The binder covers a largely helical surface of its target, a bacterial DUF86 domain-containing protein, where exposed aromatic and aliphatic side chains lie among acidic and basic ones. All structures and outcomes here are computed predictions, and none comes from an assay.

Target sequence: MSKRSDAVYLEDIRDAIGKIESYVKGMNIDSFSDDWKTIDAVVRNLSVIGEAVNNLSDETKLRSPEVSWHEIIGMRNKIVHEYFGVDQEVLWKTVQDDLPNLKEMLSKIQKTD

Starting binder: MLTRSEKMQAIDDDHDRKKTAAQEKLNALKADPNATEEELQAAKQEKVEIYAEFERKVKELLQ

Co-folded model of the target and the binder:
Amino acid sequence: MSKRSDAVYLEDIRDAIGKIESYVKGMNIDSFSDDWKTIDAVVRNLSVIGEAVNNLSDETKLRSPEVSWHEIIGMRNKIVHEYFGVDQEVLWKTVQDDLPNLKEMLSKIQKTD
Amino acid sequence: MLTRSEKMQAIDDDHDRKKTAAQEKLNALKADPNATEEELQAAKQEKVEIYAEFERKVKELLQ
Repeated sequence: MSKRSDAVYLEDIRDAIGKIESYVKGMNIDSFSDDWKTIDAVVRNLSVIGEAVNNLSDETKLRSPEVSWHEIIGMRNKIVHEYFGVDQEVLWKTVQDDLPNLKEMLSKIQKTD
Repeated sequence: MLTRSEKMQAIDDDHDRKKTAAQEKLNALKADPNATEEELQAAKQEKVEIYAEFERKVKELLQ
């Protein structure tokens, strides 16, 4: 089977993070919580991140054990299944704290390959 | 031929149009003292279906 694709999936993750960062630029928790369009766009891109992580090879994931791959997948699944019950503060913290950390860790993967 | 990024953007754009219309409908029903529970539940279900379609399109694109 052709192995096209960890680099492609890593790019998908990076692009989705970039979109989220662009969407929330200049916001705070209060303005974010009042903006259902932005919340929806962020949730969609978290789903893209989770799906791309699902497609990453086990080899790539094992080379980067500092990344909590399972928690990234679980995060999207909780958000998707509980859309109206999503804690907006938790979502905001994910965007502000977890995504920049993931972005930094991903840049190290691409440099070693 | 569209790139992977352009295909993803098209999926996003289509979803955004559908979700905006569905969310505005739900918001109007929530503000309407005459709205029935059936109408509210149908509008919520429409949003669920729109999101599920987005998920299927993303899964297919990333395969």

The binder has two helices. Each variant is made from the template, the best design so far, and compared with it. Mutations always refer to the binder.

## Variant 1

This variant combines Asp12Pro + Gln23Thr + Lys44Phe + Glu55Leu. In the first helix, Asp12 forms salt bridges with target Lys19 and Arg44, and Gln23 rests on target Trp36. In the second, Lys44 has no steady partner, while Glu55 hydrogen-bonds to target Ser47 and pairs with target Arg76.

The modelled interface deteriorates sharply, and the binder cannot be placed reliably. Proline is a plausible culprit, since it removes a charge and disrupts a helix, but its effect is not isolated.

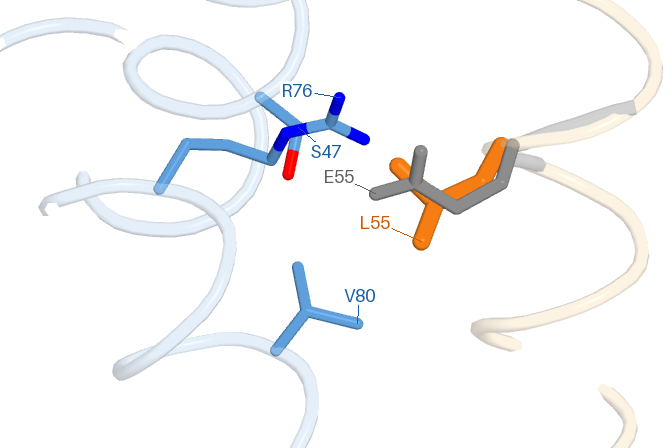
Glu55Leu overlaid on the template's pose near target Ser47, Arg76 and Val80, with the old side chain gray, the new one orange and target residues blue. Here and below, any dashes link polar atoms that lie close in one sampled model; a bond that most other predictions lack is treated as absent in the text.

## Variant 2

Val58Arg changes a second-helix residue that packs against target Val48 and Glu51. The modelled interface deteriorates badly, leaving no dependable pose. Although arginine could in principle pair with that glutamate, it is probably too long and polar for a spot that valine fills snugly.

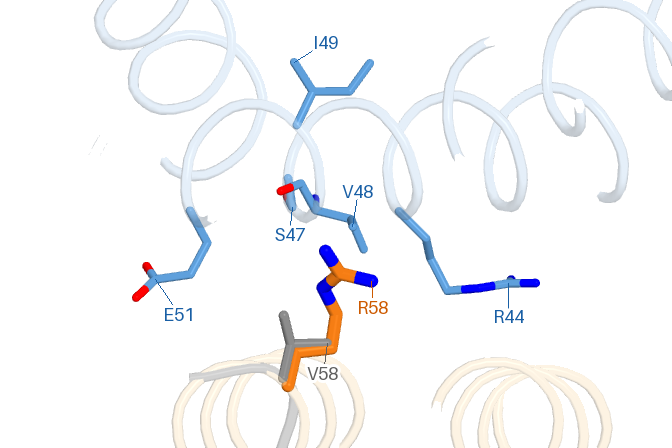
Val58Arg overlaid on the template's pose, with target Arg44, Ser47, Val48 and Glu51.

## Variant 3

Gln23Glu turns the amide lying against target Trp36 into an acid. The modelled interface holds steady, and the template stays. Glu23 still packs on the ring, and binder Val48 now touches target Phe84. The tryptophan contact seems to depend little on charge.

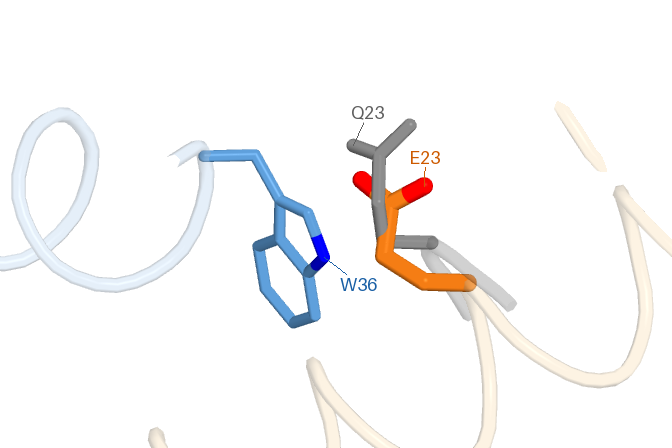
Gln23Glu beside target Trp36.

## Variant 4

Ser5Asp adds a charge early in the first helix, where serine makes no lasting target contact. The modelled interface deteriorates markedly.

Asp5 finds no partner either. Binder Asp16 gains a salt bridge with target Arg44 and binder Val48 meets target Phe84, but binder Met8 leaves target Val48 and binder Leu62 stops packing on target Tyr9. The lost packing may matter, though the contacts do not show how the aspartate causes it.

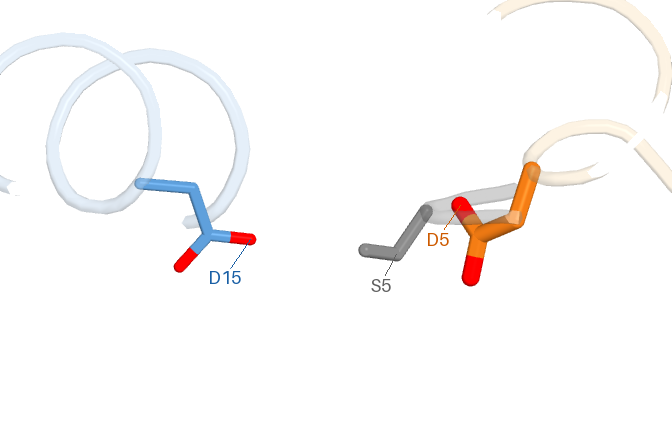
Ser5Asp with target Asp15.

## Variant 5

Gln63Phe replaces the binder's last residue, which only grazes target Tyr9. A large deterioration of the modelled interface follows, with no reliable placement. The ring may crowd this end of the site, but so slight an original contact explains little.

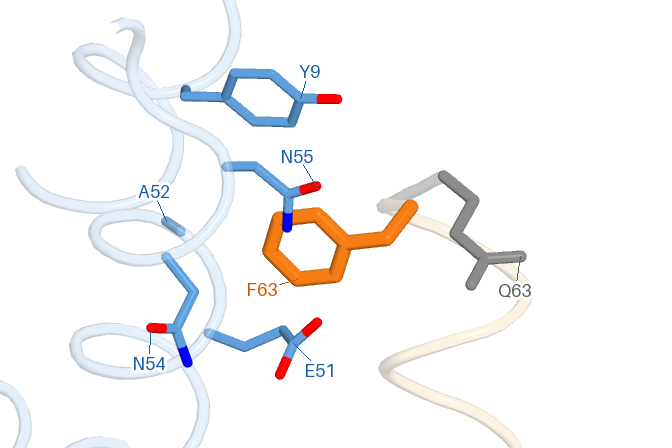
Gln63Phe overlaid on the template's pose, with target Tyr9, Glu51, Ala52 and Asn55.

## Variant 6

Next comes Arg4Asp + Lys19Asn + Leu26Val + Lys59Glu. Binder Arg4 packs on target Val8 and Asp12, forming a salt bridge with the latter, and binder Lys19 pairs with target Asp40. Leu26 has no steady target contact, and Lys59 lies against target Glu51.

The modelled interface is essentially unchanged. Asp4 now pairs with the target's own Arg4, Asn19 hydrogen-bonds to target Asp40, and Val26 remains without a partner. Glu59 keeps its packing, at the price of a like charge beside target Glu51. Binder Val48 and Leu62 pick up target Phe84 and Arg4, respectively. Gains and losses may cancel.

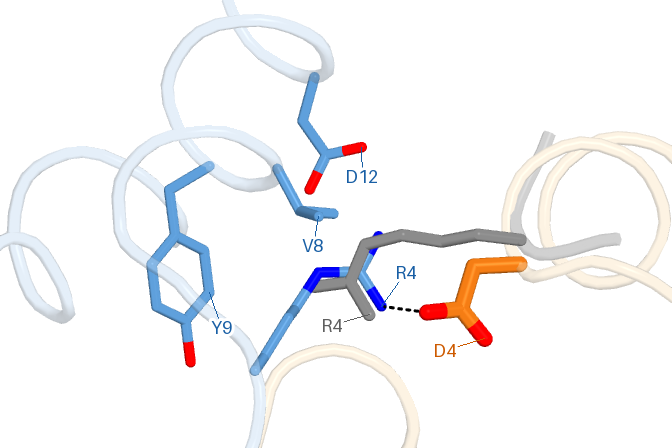
Arg4Asp among target Arg4, Val8, Tyr9 and Asp12.

## Variant 7

The mutations are His15Glu + Asp16Glu + Lys19Ile + Lys47Leu. His15 hydrogen-bonds to target Asp40 and packs on target Arg44, while Asp16 just brushes target Lys37 and Arg44. Binder Lys19 pairs with target Asp40, and Lys47 has no regular partner.

Again the modelled interface is about level with the template. Glu15 forms a salt bridge with target Arg44 but sits close to the negative Asp40, and Glu16 remains marginal. Ile19 packs on target Asp40, and binder Leu47 and Val48 reach target Phe84. The salt bridge from binder position 19 looks replaceable.

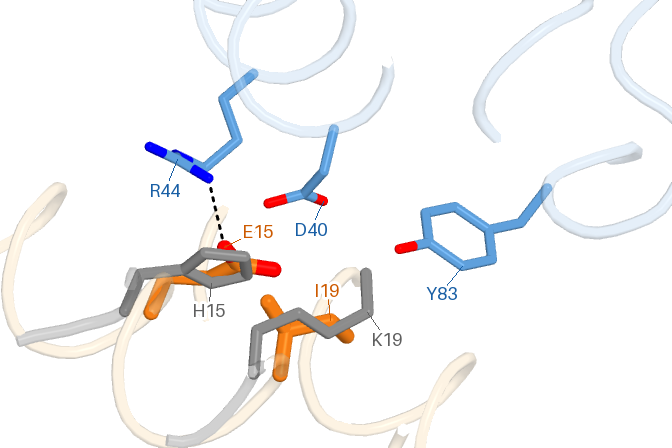
Lys19Ile and His15Glu with target Asp40, Arg44 and Tyr83.

## Variant 8

Asp16Glu + Lys47Val + Phe54Leu + Leu62Ala alters two peripheral residues and two well-packed ones. Phe54 lies on target Arg44 and Val48. Leu62 packs on target Tyr9, Glu51 and Ala52, and its backbone hydrogen-bonds to that tyrosine.

The modelled interface deteriorates severely, and no convincing pose emerges. Shrinking both hydrophobic side chains probably removes too much packing, although no single mutation can be blamed.

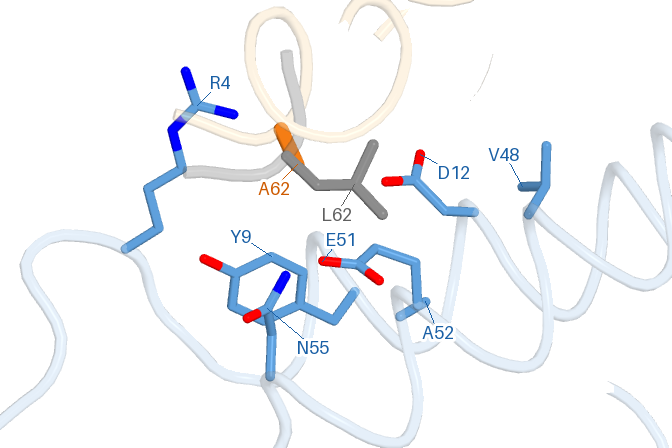
Leu62Ala with target residues including Tyr9, Val48, Glu51 and Ala52.

## Variant 9

In Ser5Arg + Gln9Lys + Asp12Arg + Gln63Trp, binder Ser5 and Gln63 start with little or no target contact. Gln9 hydrogen-bonds to target Lys19, and binder Asp12 pairs with target Lys19 and Arg44.

Here the modelled interface deteriorates steeply, and the binder's position becomes uncertain. Positive charges at binder positions 9 and 12 would face a basic patch, so repulsion is a likely cause. The other two positions have also tolerated change poorly and may contribute.

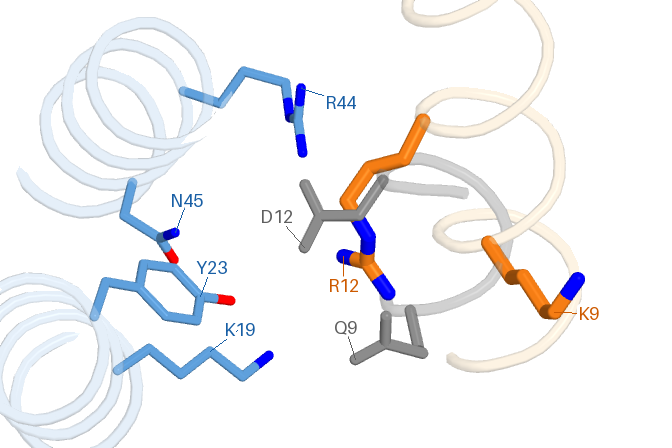
Asp12Arg and Gln9Lys with target Lys19, Tyr23, Arg44 and Asn45.

## Variant 10

Leu62Met changes only the second-helix residue nestled against target Tyr9, Glu51 and Ala52. The modelled interface improves, and this variant becomes the template.

Met62 retains those contacts and the backbone hydrogen bond to the tyrosine, and also reaches target Asp12. Its longer, more flexible side chain probably fits the surface better while staying hydrophobic.

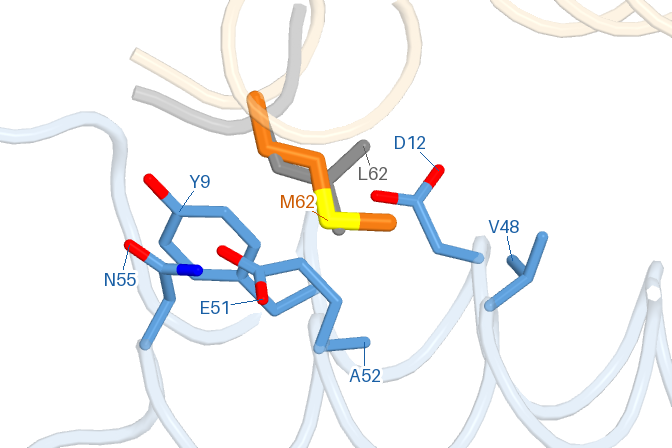
Leu62Met with target Tyr9, Asp12, Val48, Glu51, Ala52 and Asn55.

## Variant 11

His15Asp replaces the histidine that hydrogen-bonds to target Asp40 and leans on target Arg44. There is no appreciable change in the modelled interface, so His15 stays.

Asp15 forms a salt bridge with the arginine, but the hydrogen bond goes, as does binder Lys19's salt bridge with target Asp40. Binder Asp12 now packs on target Arg44, binder Asp16 pairs with target Lys37, and binder Lys44 touches target Phe84. This looks like an even trade.

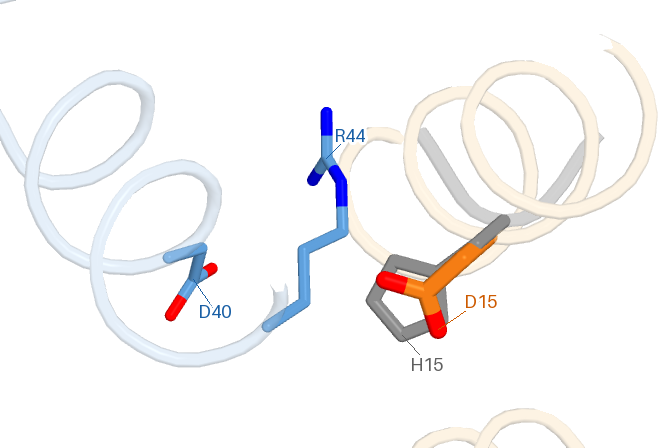
His15Asp with target Asp40 and Arg44.

## Variant 12

This one carries Arg4Tyr + Met8Phe + Asp12Glu + Phe54Asp. Binder Arg4 pairs with target Asp12 and packs on target Val8, close to the like charge of target Arg4. Met8 touches target Val48, binder Asp12 bridges target Lys19 and Arg44, and Phe54 covers target Arg44 and Val48.

The modelled interface deteriorates, and the pose shifts. Tyr4 packs on target Arg4, Val8 and Asp12, with a hydrogen bond replacing the salt bridge. Phe8 keeps the methionine's contact, and Glu12 keeps its salt bridges while adding a hydrogen bond to target Tyr23. Asp54 trades packing for a salt bridge with target Arg44. Binder Tyr51 gains a hydrogen bond to target Asp40, but binder His15 loses its contacts and binder Lys19 its salt bridge. The new polar contacts apparently fail to compensate, though the cost cannot be assigned to one mutation.

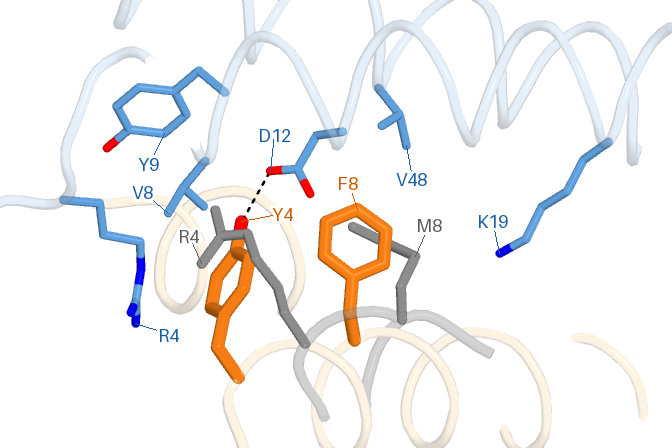
Arg4Tyr and Met8Phe with target Arg4, Val8, Asp12 and Val48.

## Variant 13

Lys19Met removes the first-helix charge that pairs with target Asp40. The result is an improved modelled interface, and the mutation is carried forward.

Met19 packs on target Tyr83 instead, and binder Lys47 comes to rest on target Phe84. Asparagine and isoleucine, each tested with other mutations, stayed with target Asp40 and brought no net gain. Methionine's advantage may be its nonpolar reach to the aromatic residues.

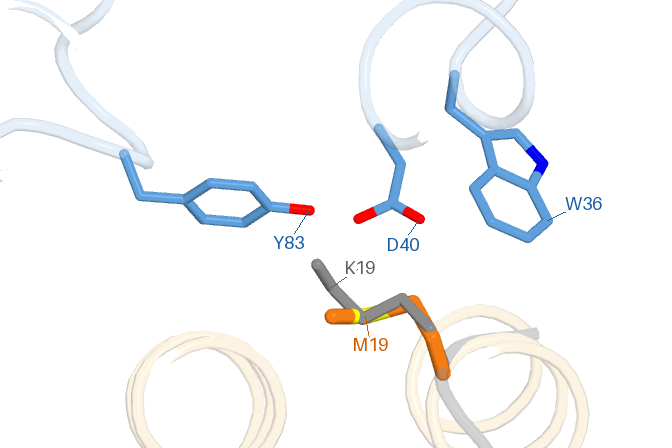
Lys19Met with target Trp36, Asp40 and Tyr83.

## Variant 14

Asp12Glu + Gln23His + Glu55Lys + Leu61Trp touches both helices. Binder Asp12 pairs with target Lys19 and Arg44, Gln23 lies on target Trp36, and Glu55 engages target Ser47 and Arg76. Leu61 has no steady target contact.

The modelled interface improves, and all four mutations enter the template. Glu12 and His23 preserve their predecessors' contacts, while Lys55 gives up the glutamate's and only skims target Val80 and His81. Trp61 packs on target Asp12. Binder Met19 now touches target Trp36, and binder Met62 reaches target Val48. The added packing may explain the gain, but this variant alone cannot apportion it.

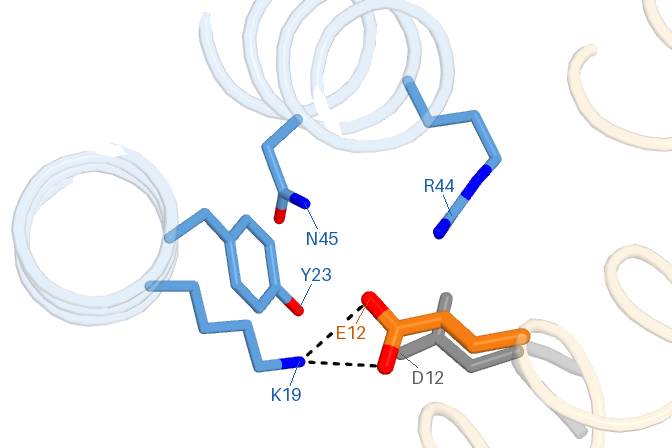
Asp12Glu with target Lys19, Tyr23, Arg44 and Asn45.

## Variant 15

Trp61Tyr puts a smaller aromatic in place of the ring resting on target Asp12. The modelled interface deteriorates, so tryptophan stays.

Tyr61 makes no lasting target contact, and neighbouring binder Met62 loses target Val48. Since leucine also fell short of the target, the larger indole seems necessary to span the gap.

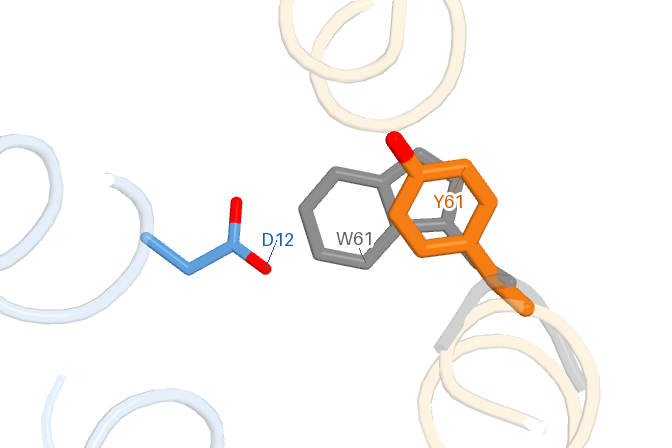
Trp61Tyr beside target Asp12.

## Variant 16

Glu12Asp shortens the acid that pairs with target Lys19 and Arg44. The modelled interface is much the same, and the template keeps glutamate.

Aspartate maintains the salt bridges, and binder His15 adds a hydrogen bond to target Arg44. Charge appears to matter more than length, so Asp12Glu probably contributed little to variant 14.

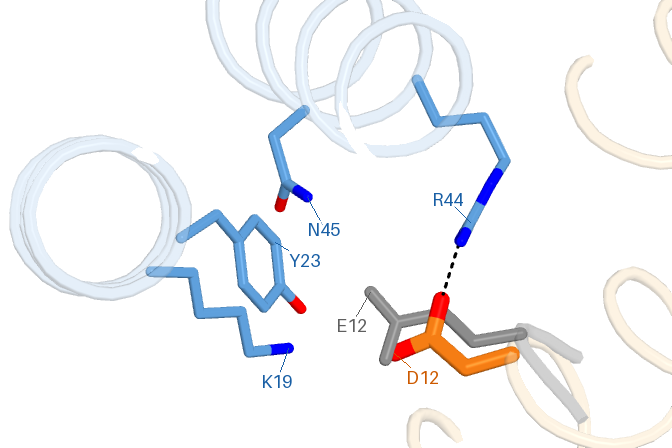
Glu12Asp with target Lys19, Tyr23, Arg44 and Asn45.

## Variant 17

Arg4Tyr now appears alone. The binder's arginine pairs with target Asp12 and packs on target Val8 and Arg4, despite the latter's like charge. With this mutation the modelled interface deteriorates, and the template is retained.

Tyr4 touches only target Arg4. The lost salt bridge is a likely reason, consistent with the tolerance in variant 6 for an aspartate that makes a different one.

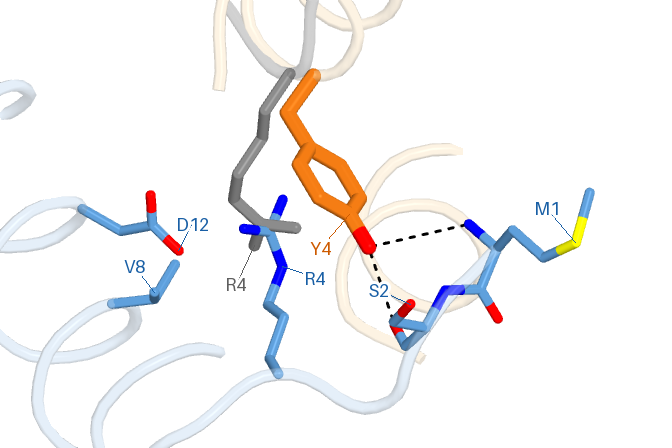
Arg4Tyr with target residues including Arg4, Val8 and Asp12.

## The final design

The best design is variant 14, which carries Asp12Glu + Lys19Met + Gln23His + Glu55Lys + Leu61Trp + Leu62Met. Its modelled interface is confidently predicted and greatly improved over the start.

Final binder: MLTRSEKMQAIEDDHDRKMTAAHEKLNALKADPNATEEELQAAKQEKVEIYAEFKRKVKEWMQ

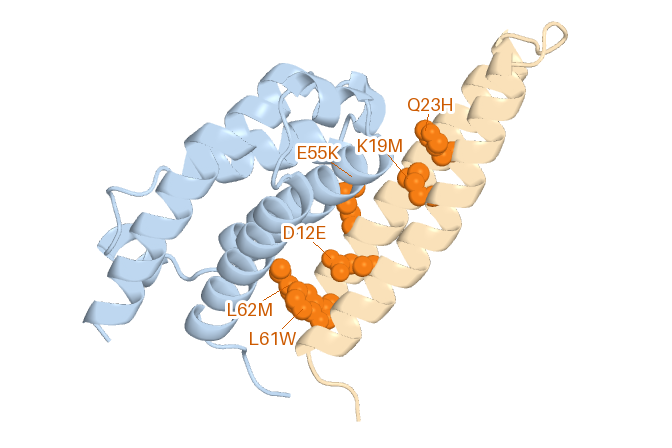
The whole final complex, with the target pale blue, the binder pale orange and side chains that differ from the start as orange spheres.

## What the target wants

The predictions favor a hydrophobic face on the binder's second helix. Tyr51, never mutated, packs on target Val43, Arg44, Val80 and Tyr83, while Phe54 and compact Val58 cover target Val48. Binder position 61 prefers tryptophan to tyrosine, and position 62 methionine to leucine. Binder residues 44, 47 and 48 add packing on target Phe84.

On the first helix, they favor either acid at position 12, facing target Lys19 and Arg44, and methionine at 19 near target Trp36 and Tyr83. Position 4 seems best served by a charged side chain with a partner. Positions 15 and 23 accept several polar residues, and the original salt bridges from 19 and 55 are dispensable.

The single mutations argue against tyrosine at binder position 4, aspartate at 5, arginine at 58 and phenylalanine at 63. Less certainly, because they come in combinations, the predictions also disfavor proline at 12, positive charge at 9 and 12, and smaller side chains at 54 and 62.